# Substitutions in an antibody Fv against a protein adenylyltransferase

The antibody Fv covered a surface of a protein adenylyltransferase made up of a helix bearing hydrophobic and acidic side chains, a neighbouring strand with its flanking loops, and a short helical segment carrying both positive and negative charges.

Target sequence: MITLQEIINTIRKLKDEIKKKYKVTSIGVFGSYIRAEQKEDSDIDILVDFADGADLIDLIELENFLIERLNFKVDVVPKRALREEFKDAILREVAYI

Starting design: VH: QVQLQESGPGLVKPSETLSLTCTVSGFPVSRNIWHWVRQAPGKGLEWLGVIVYDQKTYYNTPFTSRLTISVDTSKNQFSLKLSSVTAADTAVYYCARSKISYTDHWGQGTLVTVSS VL: EIVLTQSPDFQSVTPKEKVTITCRASQSVRTNLHWYQQKPDQSPKLLIKHGRFLESGIPSRFSGSGSGTDFTLTINSLEAEDAATYYCQQSRSALFTFGQGTKLEIK

The two are predicted to dock like this:
Amino acid sequence: MITLQEIINTIRKLKDEIKKKYKVTSIGVFGSYIRAEQKEDSDIDILVDFADGADLIDLIELENFLIERLNFKVDVVPKRALREEFKDAILREVAYI
Amino acid sequence: QVQLQESGPGLVKPSETLSLTCTVSGFPVSRNIWHWVRQAPGKGLEWLGVIVYDQKTYYNTPFTSRLTISVDTSKNQFSLKLSSVTAADTAVYYCARSKISYTDHWGQGTLVTVSS
Amino acid sequence: EIVLTQSPDFQSVTPKEKVTITCRASQSVRTNLHWYQQKPDQSPKLLIKHGRFLESGIPSRFSGSGSGTDFTLTINSLEAEDAATYYCQQSRSALFTFGQGTKLEIK
Repeated sequence: MITLQEIINTIRKLKDEIKKKYKVTSIGVFGSYIRAEQKEDSDIDILVDFADGADLIDLIELENFLIERLNFKVDVVPKRALREEFKDAILREVAYI
Repeated sequence: QVQLQESGPGLVKPSETLSLTCTVSGFPVSRNIWHWVRQAPGKGLEWLGVIVYDQKTYYNTPFTSRLTISVDTSKNQFSLKLSSVTAADTAVYYCARSKISYTDHWGQGTLVTVSS
Repeated sequence: EIVLTQSPDFQSVTPKEKVTITCRASQSVRTNLHWYQQKPDQSPKLLIKHGRFLESGIPSRFSGSGSGTDFTLTINSLEAEDAATYYCQQSRSALFTFGQGTKLEIK
């Protein structure tokens, strides 16, 4: 099972590439991994914010990139896609990288 | 839990516009990625198009001139309009939600028959 | 256009057998290949995402492998309820496509 610190370290090393290649302005970990509630079948929840002009291809390519580099299930969630009832709780718990 | 339900006329005349609505519960329609997929009788799945976060649409190449996908946030619905239909458009039509790359929720499907 | 070709189109199978279905892409889709099950008169159901990750609630007898152009769905010990049509789907681009389907029937 991958650890939160391994996730953060891997993404931190890739941060410049992620921002340039996929128009990402911020990236963080949230969900079960932050709360230490993850199970073996849990996805790694990644919160991202995008620059203007980002599209579906940018989302697809970023998700692929993270899955390939982490070799684990990744769920990329754009900030604008957060459900309103969960938004405040997620933004309080997120660990930005 | 996300739930999707297709609705619309089961019979459409040739040359007219096929119009379907997907009613979404459990998730705001404006904050997700929504697809239409169809399946002609005895045939495989055919992807029609997608609307991304109530903004950008992508249509499968054969349908770019006939297909419109749109969102009605006040009713939490998204819709399909397919113009100038023929018998070849007879199919079960599914609405679906994707987590970006893959479709994790599907409606039950609705059969639309194109006939005089 | 990315064409997905499944093999076989149809297979008659015996319970408890290992069953293998393949999907070949006309160009690399990297890991953007997903598998669905569709039982008669039902909606498709997601089985495998990104070529290898089992969807929550799907039995562990299902597994997937592959990347690039060649992908495999495996059912290690077939059960009668697995009689269905199986589809692969690519999301390498915004223009998704499905394979033509593989139908499994119980002998």

All structures were computed, and the effect of each substitution was judged from the predicted interface rather than measured. Numbering runs sequentially along each chain. Antibody residues are labelled heavy-chain or light-chain, and each step was made on the template, the best design up to that point.

## Step 1: heavy-chain R31K + light-chain F53R

With heavy-chain R31K + light-chain F53R, the modelled interface deteriorated sharply. Heavy-chain R31 in CDR-H1 had rested against target A81, hydrogen-bonded to the L82 backbone and formed a salt bridge with E84. Light-chain F53 in CDR-L2 had lain against target I67, F72 and K73. The variant could not be placed reliably on the target, and this step alone could not apportion the loss. The starting design remained the template.

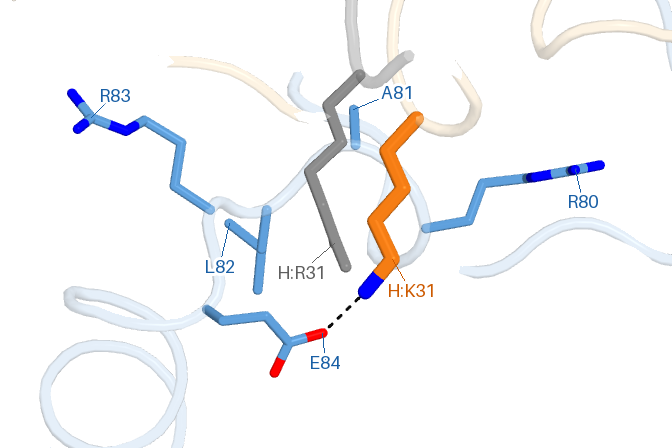
Heavy-chain R31K beside target R80 to E84, with the old side chain in gray, the new one in orange and target residues in blue. Only one of the repeated predictions is pictured each time, with dashes for its possible hydrogen bonds; a bond that most other predictions lack is treated as absent in the text.

## Step 2: light-chain R52G

Light-chain R52G was predicted to weaken binding. The CDR-L2 arginine had hydrogen-bonded to N71 in a target loop, whereas glycine made no lasting contact. Heavy-chain K99 also lost its packing against target D75. Removing the long hydrogen-bond donor probably loosened this part of the interface, and arginine was kept.

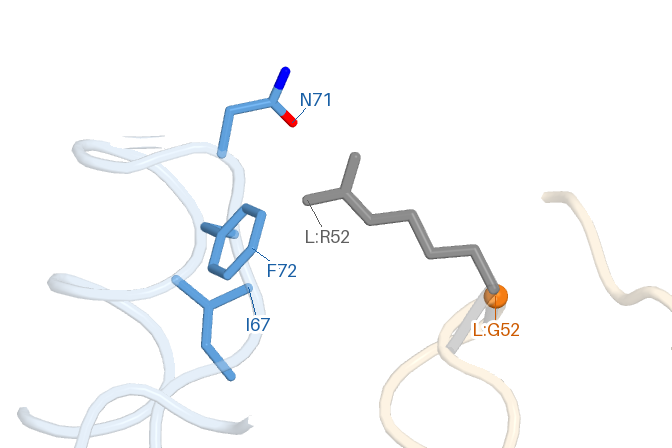
Light-chain R52G near target I67, N71 and F72.

## Step 3: light-chain F53Y

The modelled interface deteriorated with light-chain F53Y. Tyrosine stayed against target F72 and K73 and added a hydrogen bond to the F72 backbone, but lost contact with I67. The new polar bond apparently did not repay the lost hydrophobic packing, so the template kept phenylalanine.

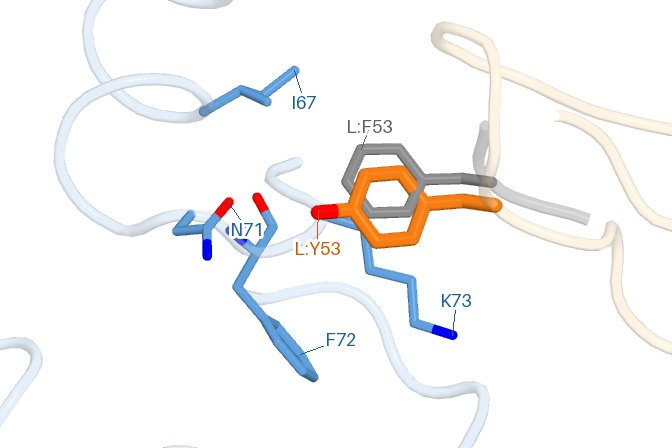
Light-chain F53Y with target I67, N71, F72 and K73.

## Step 4: heavy-chain G26L

Heavy-chain G26L left predicted binding essentially unchanged. The CDR-H1 glycine had hydrogen-bonded through its backbone to target R83, which leucine only grazed, and heavy-chain K99 lost its packing against target D75. Neither contact seemed decisive, and leucine was not adopted.

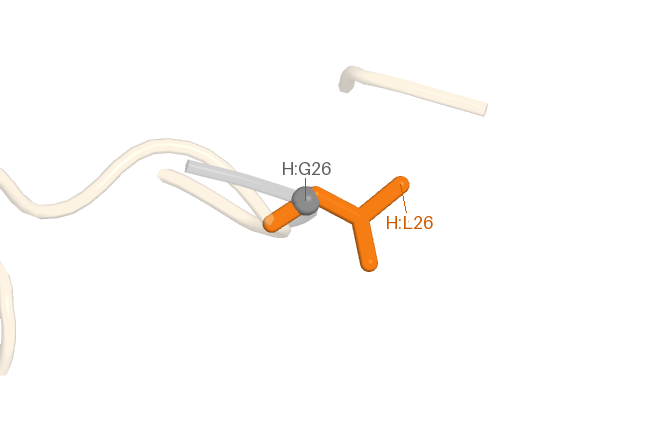
Heavy-chain G26L, with no target residue near enough to be drawn.

## Step 5: heavy-chain P28T + light-chain F53L

Heavy-chain P28T + light-chain F53L was predicted to weaken binding greatly. The CDR-H1 proline had only brushed target R83, while the phenylalanine had covered I67, F72 and K73. Loss of the aromatic ring was a plausible cause, although the proline may have shaped its loop. No dependable model of the complex emerged, and both substitutions were dropped.

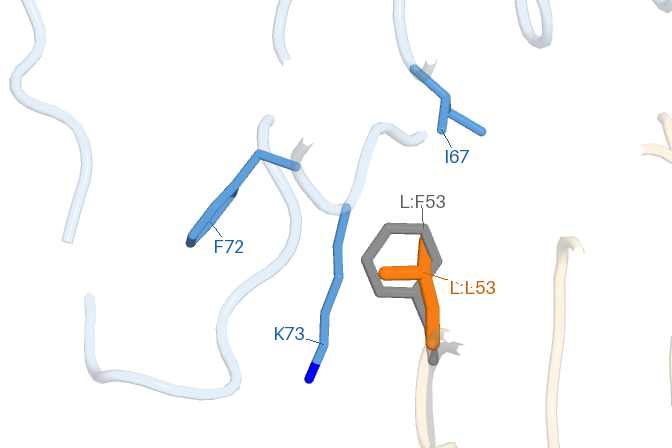
Light-chain F53L beside target I67, F72 and K73.

## Step 6: heavy-chain K99T

Heavy-chain K99T made the modelled interface deteriorate severely. The CDR-H3 lysine had packed against D75 on the target strand and formed a salt bridge with it. Short, neutral threonine cannot replace that charge pairing, which may explain why the variant had no well-defined position on the target. Lysine stayed.

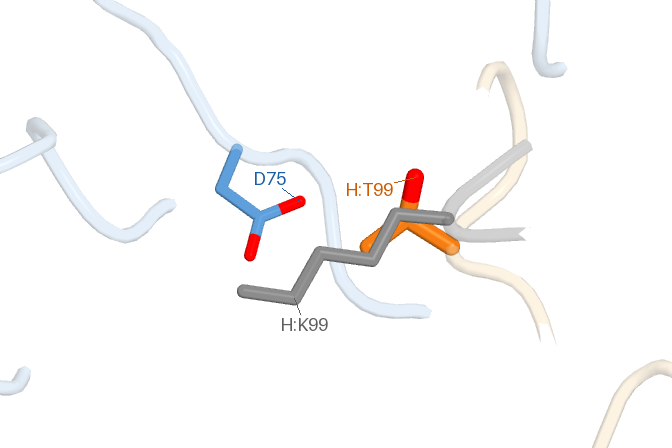
Heavy-chain K99T next to target D75.

## Step 7: heavy-chain Y58K + light-chain S93N

The modelled interface improved with heavy-chain Y58K + light-chain S93N. In CDR-H2, tyrosine's packing against target L56 gave way to a glancing contact between lysine and I57. In CDR-L3, serine had grazed target I60, and asparagine grazed I57 and E61. These faint contacts did not explain the gain.

Elsewhere, heavy-chain S101 settled against target I60, light-chain R30 met target N64, and the light-chain T31 backbone hydrogen-bonded to that same asparagine, although heavy-chain K99 lost its packing against target D75. A better seating along the helix may have been responsible, but neither substitution could be credited alone. Both entered the template.

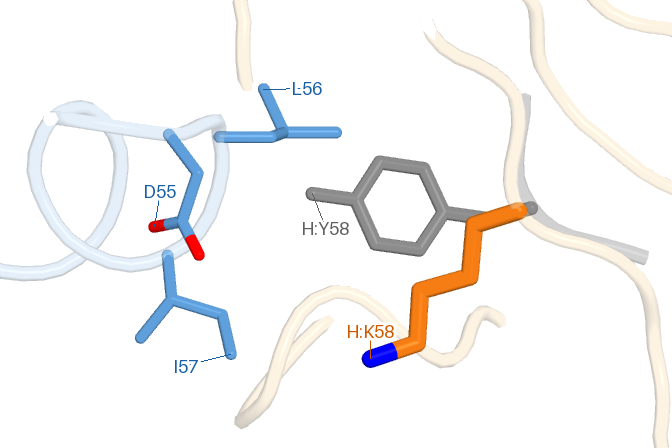
Heavy-chain Y58K near target D55, L56 and I57.

## Step 8: light-chain N32F + H50F

Predicted binding weakened greatly with light-chain N32F + H50F. The CDR-L1 asparagine had lightly touched target I60 and N64, and the CDR-L2 histidine had hydrogen-bonded to E63 while resting on I67. The variant gave no trustworthy bound arrangement. Phenylalanine cannot supply that hydrogen bond, and the added bulk may have crowded the helix. Neither substitution was retained.

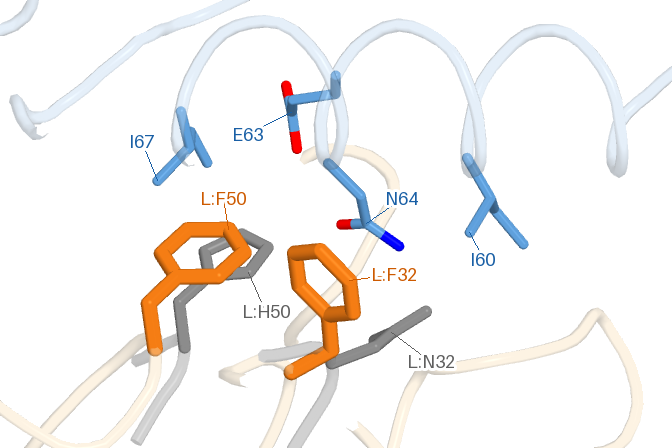
Light-chain N32F + H50F with target I60, E63, N64 and I67.

## Step 9: heavy-chain R31Y + light-chain N93T

Heavy-chain R31Y + light-chain N93T caused the modelled interface to deteriorate sharply. Arginine had hydrogen-bonded to the target R80 and L82 backbones, packed against A81 and L82, and paired with E84. Tyrosine kept only the A81 contact, while the new threonine merely brushed target I60.

Light-chain R30 also lost its salt bridge to target E61, and gains elsewhere, including a bridge from light-chain K49 to target D43, did not compensate. The missing positive charge in CDR-H1 was a likely contributor, though it was not tested alone. The template stood.

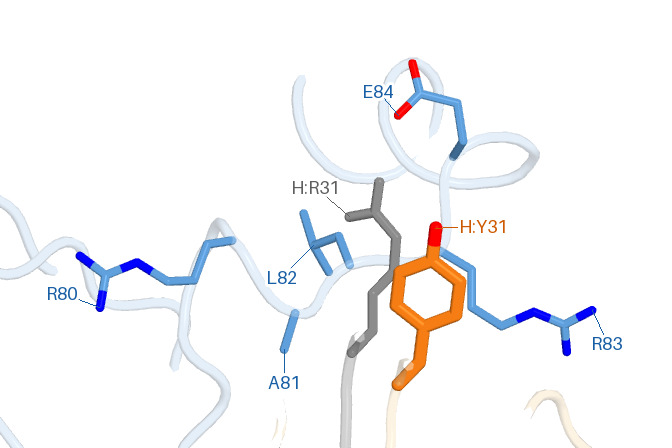
Heavy-chain R31Y beside target R80, A81, L82 and E84.

## Step 10: heavy-chain V50A + K99R

Heavy-chain V50A + K99R was predicted to weaken binding. Alanine in CDR-H2 lost valine's contact with target L56, although heavy-chain I33 now packed there. Arginine preserved the salt bridge to target D75 and added packing against it, while heavy-chain S101 lost its packing against target I60. Reduced hydrophobic contact seemed the simpler explanation, but a cost from the larger arginine could not be excluded. The pair was set aside.

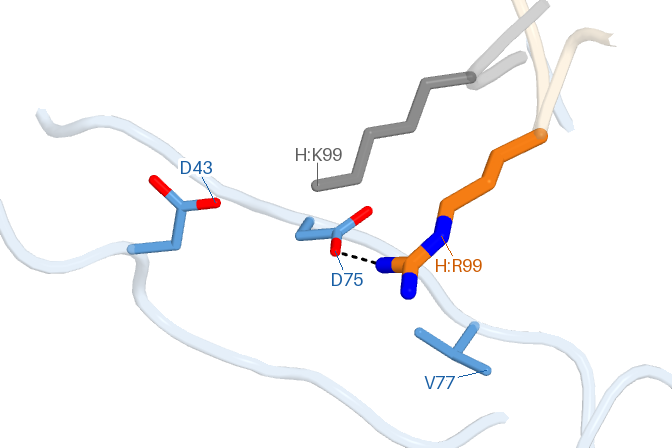
Heavy-chain K99R with target D43, D75 and V77.

## Step 11: heavy-chain Y53R + light-chain H50I

The modelled interface deteriorated severely with heavy-chain Y53R + light-chain H50I. The CDR-H2 tyrosine had lain against target L59, P78, R80 and A81, and the histidine had engaged E63 and I67. Arginine may have been repelled by target R80, and isoleucine could not hydrogen-bond to E63. The variant's placement was too uncertain to confirm either cause, and the template was unchanged.

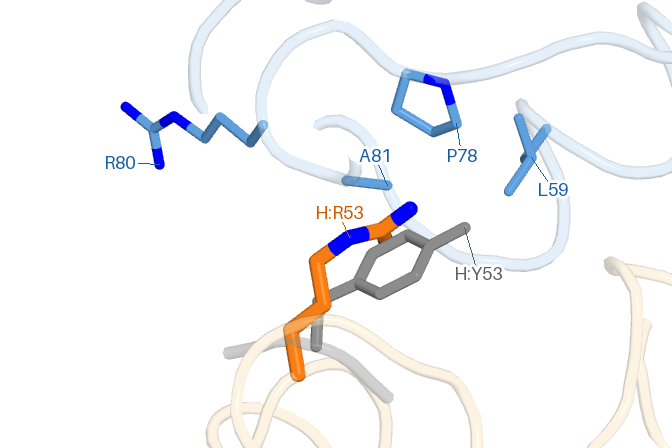
Heavy-chain Y53R near target L59, P78, R80 and A81.

## Step 12: light-chain N32S

Light-chain N32S weakened predicted binding. Serine hydrogen-bonded to target N64, which asparagine had only grazed, and heavy-chain S101 gained a hydrogen bond to target E63. However, the packing against target I60 and N64 acquired in step 7 disappeared, as did the bond from heavy-chain R31 to the target R80 backbone. These losses apparently outweighed the new bonds, so asparagine was kept.

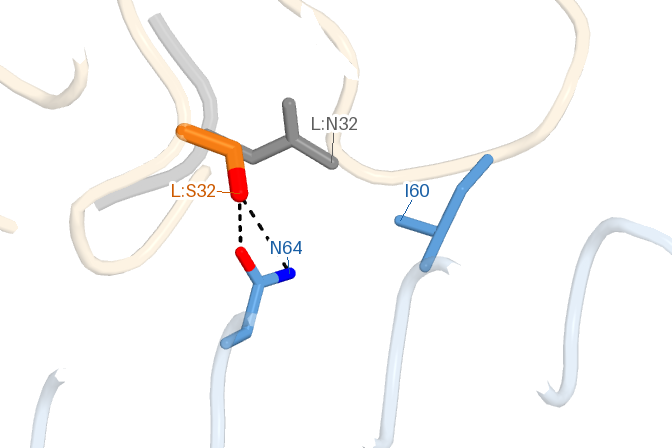
Light-chain N32S beside target I60 and N64.

## Step 13: heavy-chain R31K

On its own, heavy-chain R31K was predicted to strengthen binding. Lysine reproduced arginine's hydrogen bonds to the target R80 and L82 backbones, its packing against A81 and L82, and its salt bridge with E84. The contacts therefore did not explain the gain, though the smaller charged group may have fitted more easily. Lysine joined the template. This pointed to light-chain F53R as the likelier cause of the loss in step 1, albeit on a different template.

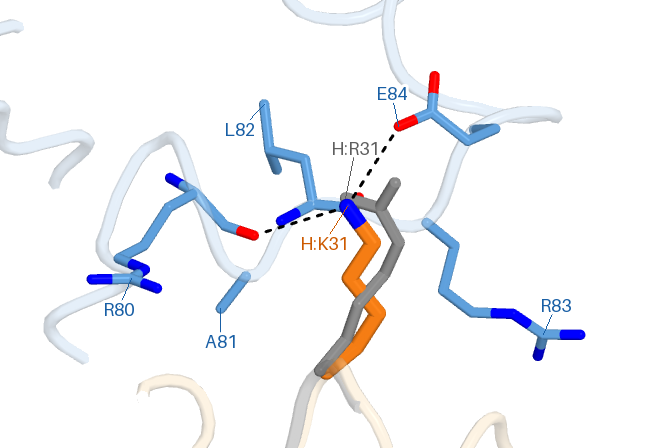
Heavy-chain R31K with target R80, A81, L82 and E84.

## Step 14: heavy-chain K31E + V52I

With heavy-chain K31E + V52I, the modelled interface deteriorated greatly. Glutamate lost the backbone hydrogen bonds and the salt bridge, and only skimmed target R80 and A81. Isoleucine in CDR-H2 met target L56 as valine had, while other packing against target E63, P78 and R83 was lost. Reversing the charge near target E84 was the probable cause, and neither substitution was carried forward.

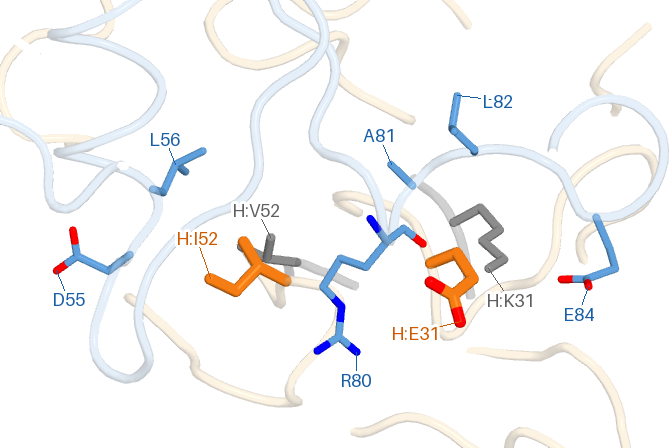
Heavy-chain K31E + V52I near target L56, R80, A81 and E84.

## Step 15: heavy-chain V52D + Y53L

Heavy-chain V52D + Y53L improved the modelled interface. Aspartate retained little of valine's contact with target L56, while leucine took over tyrosine's packing against P78, R80 and A81. Heavy-chain K31 no longer packed against target L82. These contacts did not account for the gain, but they suggested that this patch did not require an aromatic ring. The pair was taken into the template.

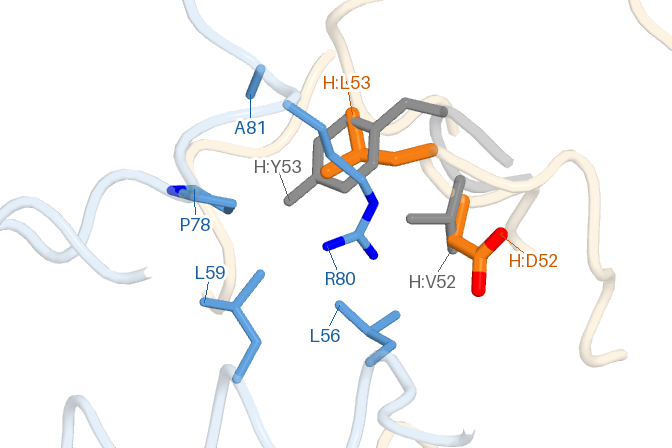
Heavy-chain V52D + Y53L with target L56, L59, P78, R80 and A81.

## The resulting design

The best design came from step 15 and carried heavy-chain R31K + V52D + Y53L + Y58K with light-chain S93N. Its interface was modelled with confidence, and it was predicted to bind far more strongly than the starting design.

Final design: VH: QVQLQESGPGLVKPSETLSLTCTVSGFPVSKNIWHWVRQAPGKGLEWLGVIDLDQKTKYNTPFTSRLTISVDTSKNQFSLKLSSVTAADTAVYYCARSKISYTDHWGQGTLVTVSS VL: EIVLTQSPDFQSVTPKEKVTITCRASQSVRTNLHWYQQKPDQSPKLLIKHGRFLESGIPSRFSGSGSGTDFTLTINSLEAEDAATYYCQQSRNALFTFGQGTKLEIK

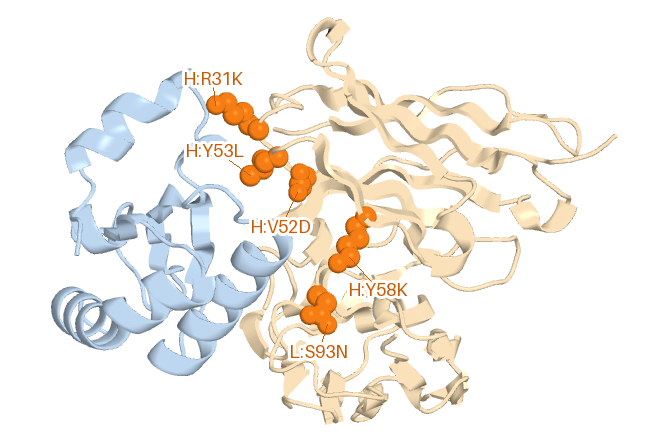
The whole final complex, with the target in pale blue, the binder in pale orange and side chains that differ from the start as orange spheres.

## What this target wants from a binder

The predictions favored positive side chains facing the target's acidic residues. Lysine suited heavy-chain position 31, where it reached target E84 and the L82 backbone, and heavy-chain position 99, opposite target D75. Light-chain R30 and R92 paired with target E61, though neither was varied.

Hydrophobic patches were best served by light-chain F53 against target I67, F72 and K73, heavy-chain V50 against target L56, and heavy-chain L53, introduced with D52, against target P78, R80 and A81. Heavy-chain I100, also untested, covered target L59, I60, E63 and V76. Among polar contacts, the predictions favored keeping light-chain N32, H50 and R52 opposite target N64, E63 and N71, respectively. Heavy-chain K58 and light-chain N93 were favored as a pair.

Single substitutions argued against threonine at heavy-chain position 99, and against serine at 32, glycine at 52 or tyrosine at 53 in the light chain. Paired substitutions argued, less directly, against losing the positive charge at heavy-chain position 31, shrinking heavy-chain V50 or making light-chain H50 nonpolar. An added hydrogen bond was not favored where it came at the cost of existing packing.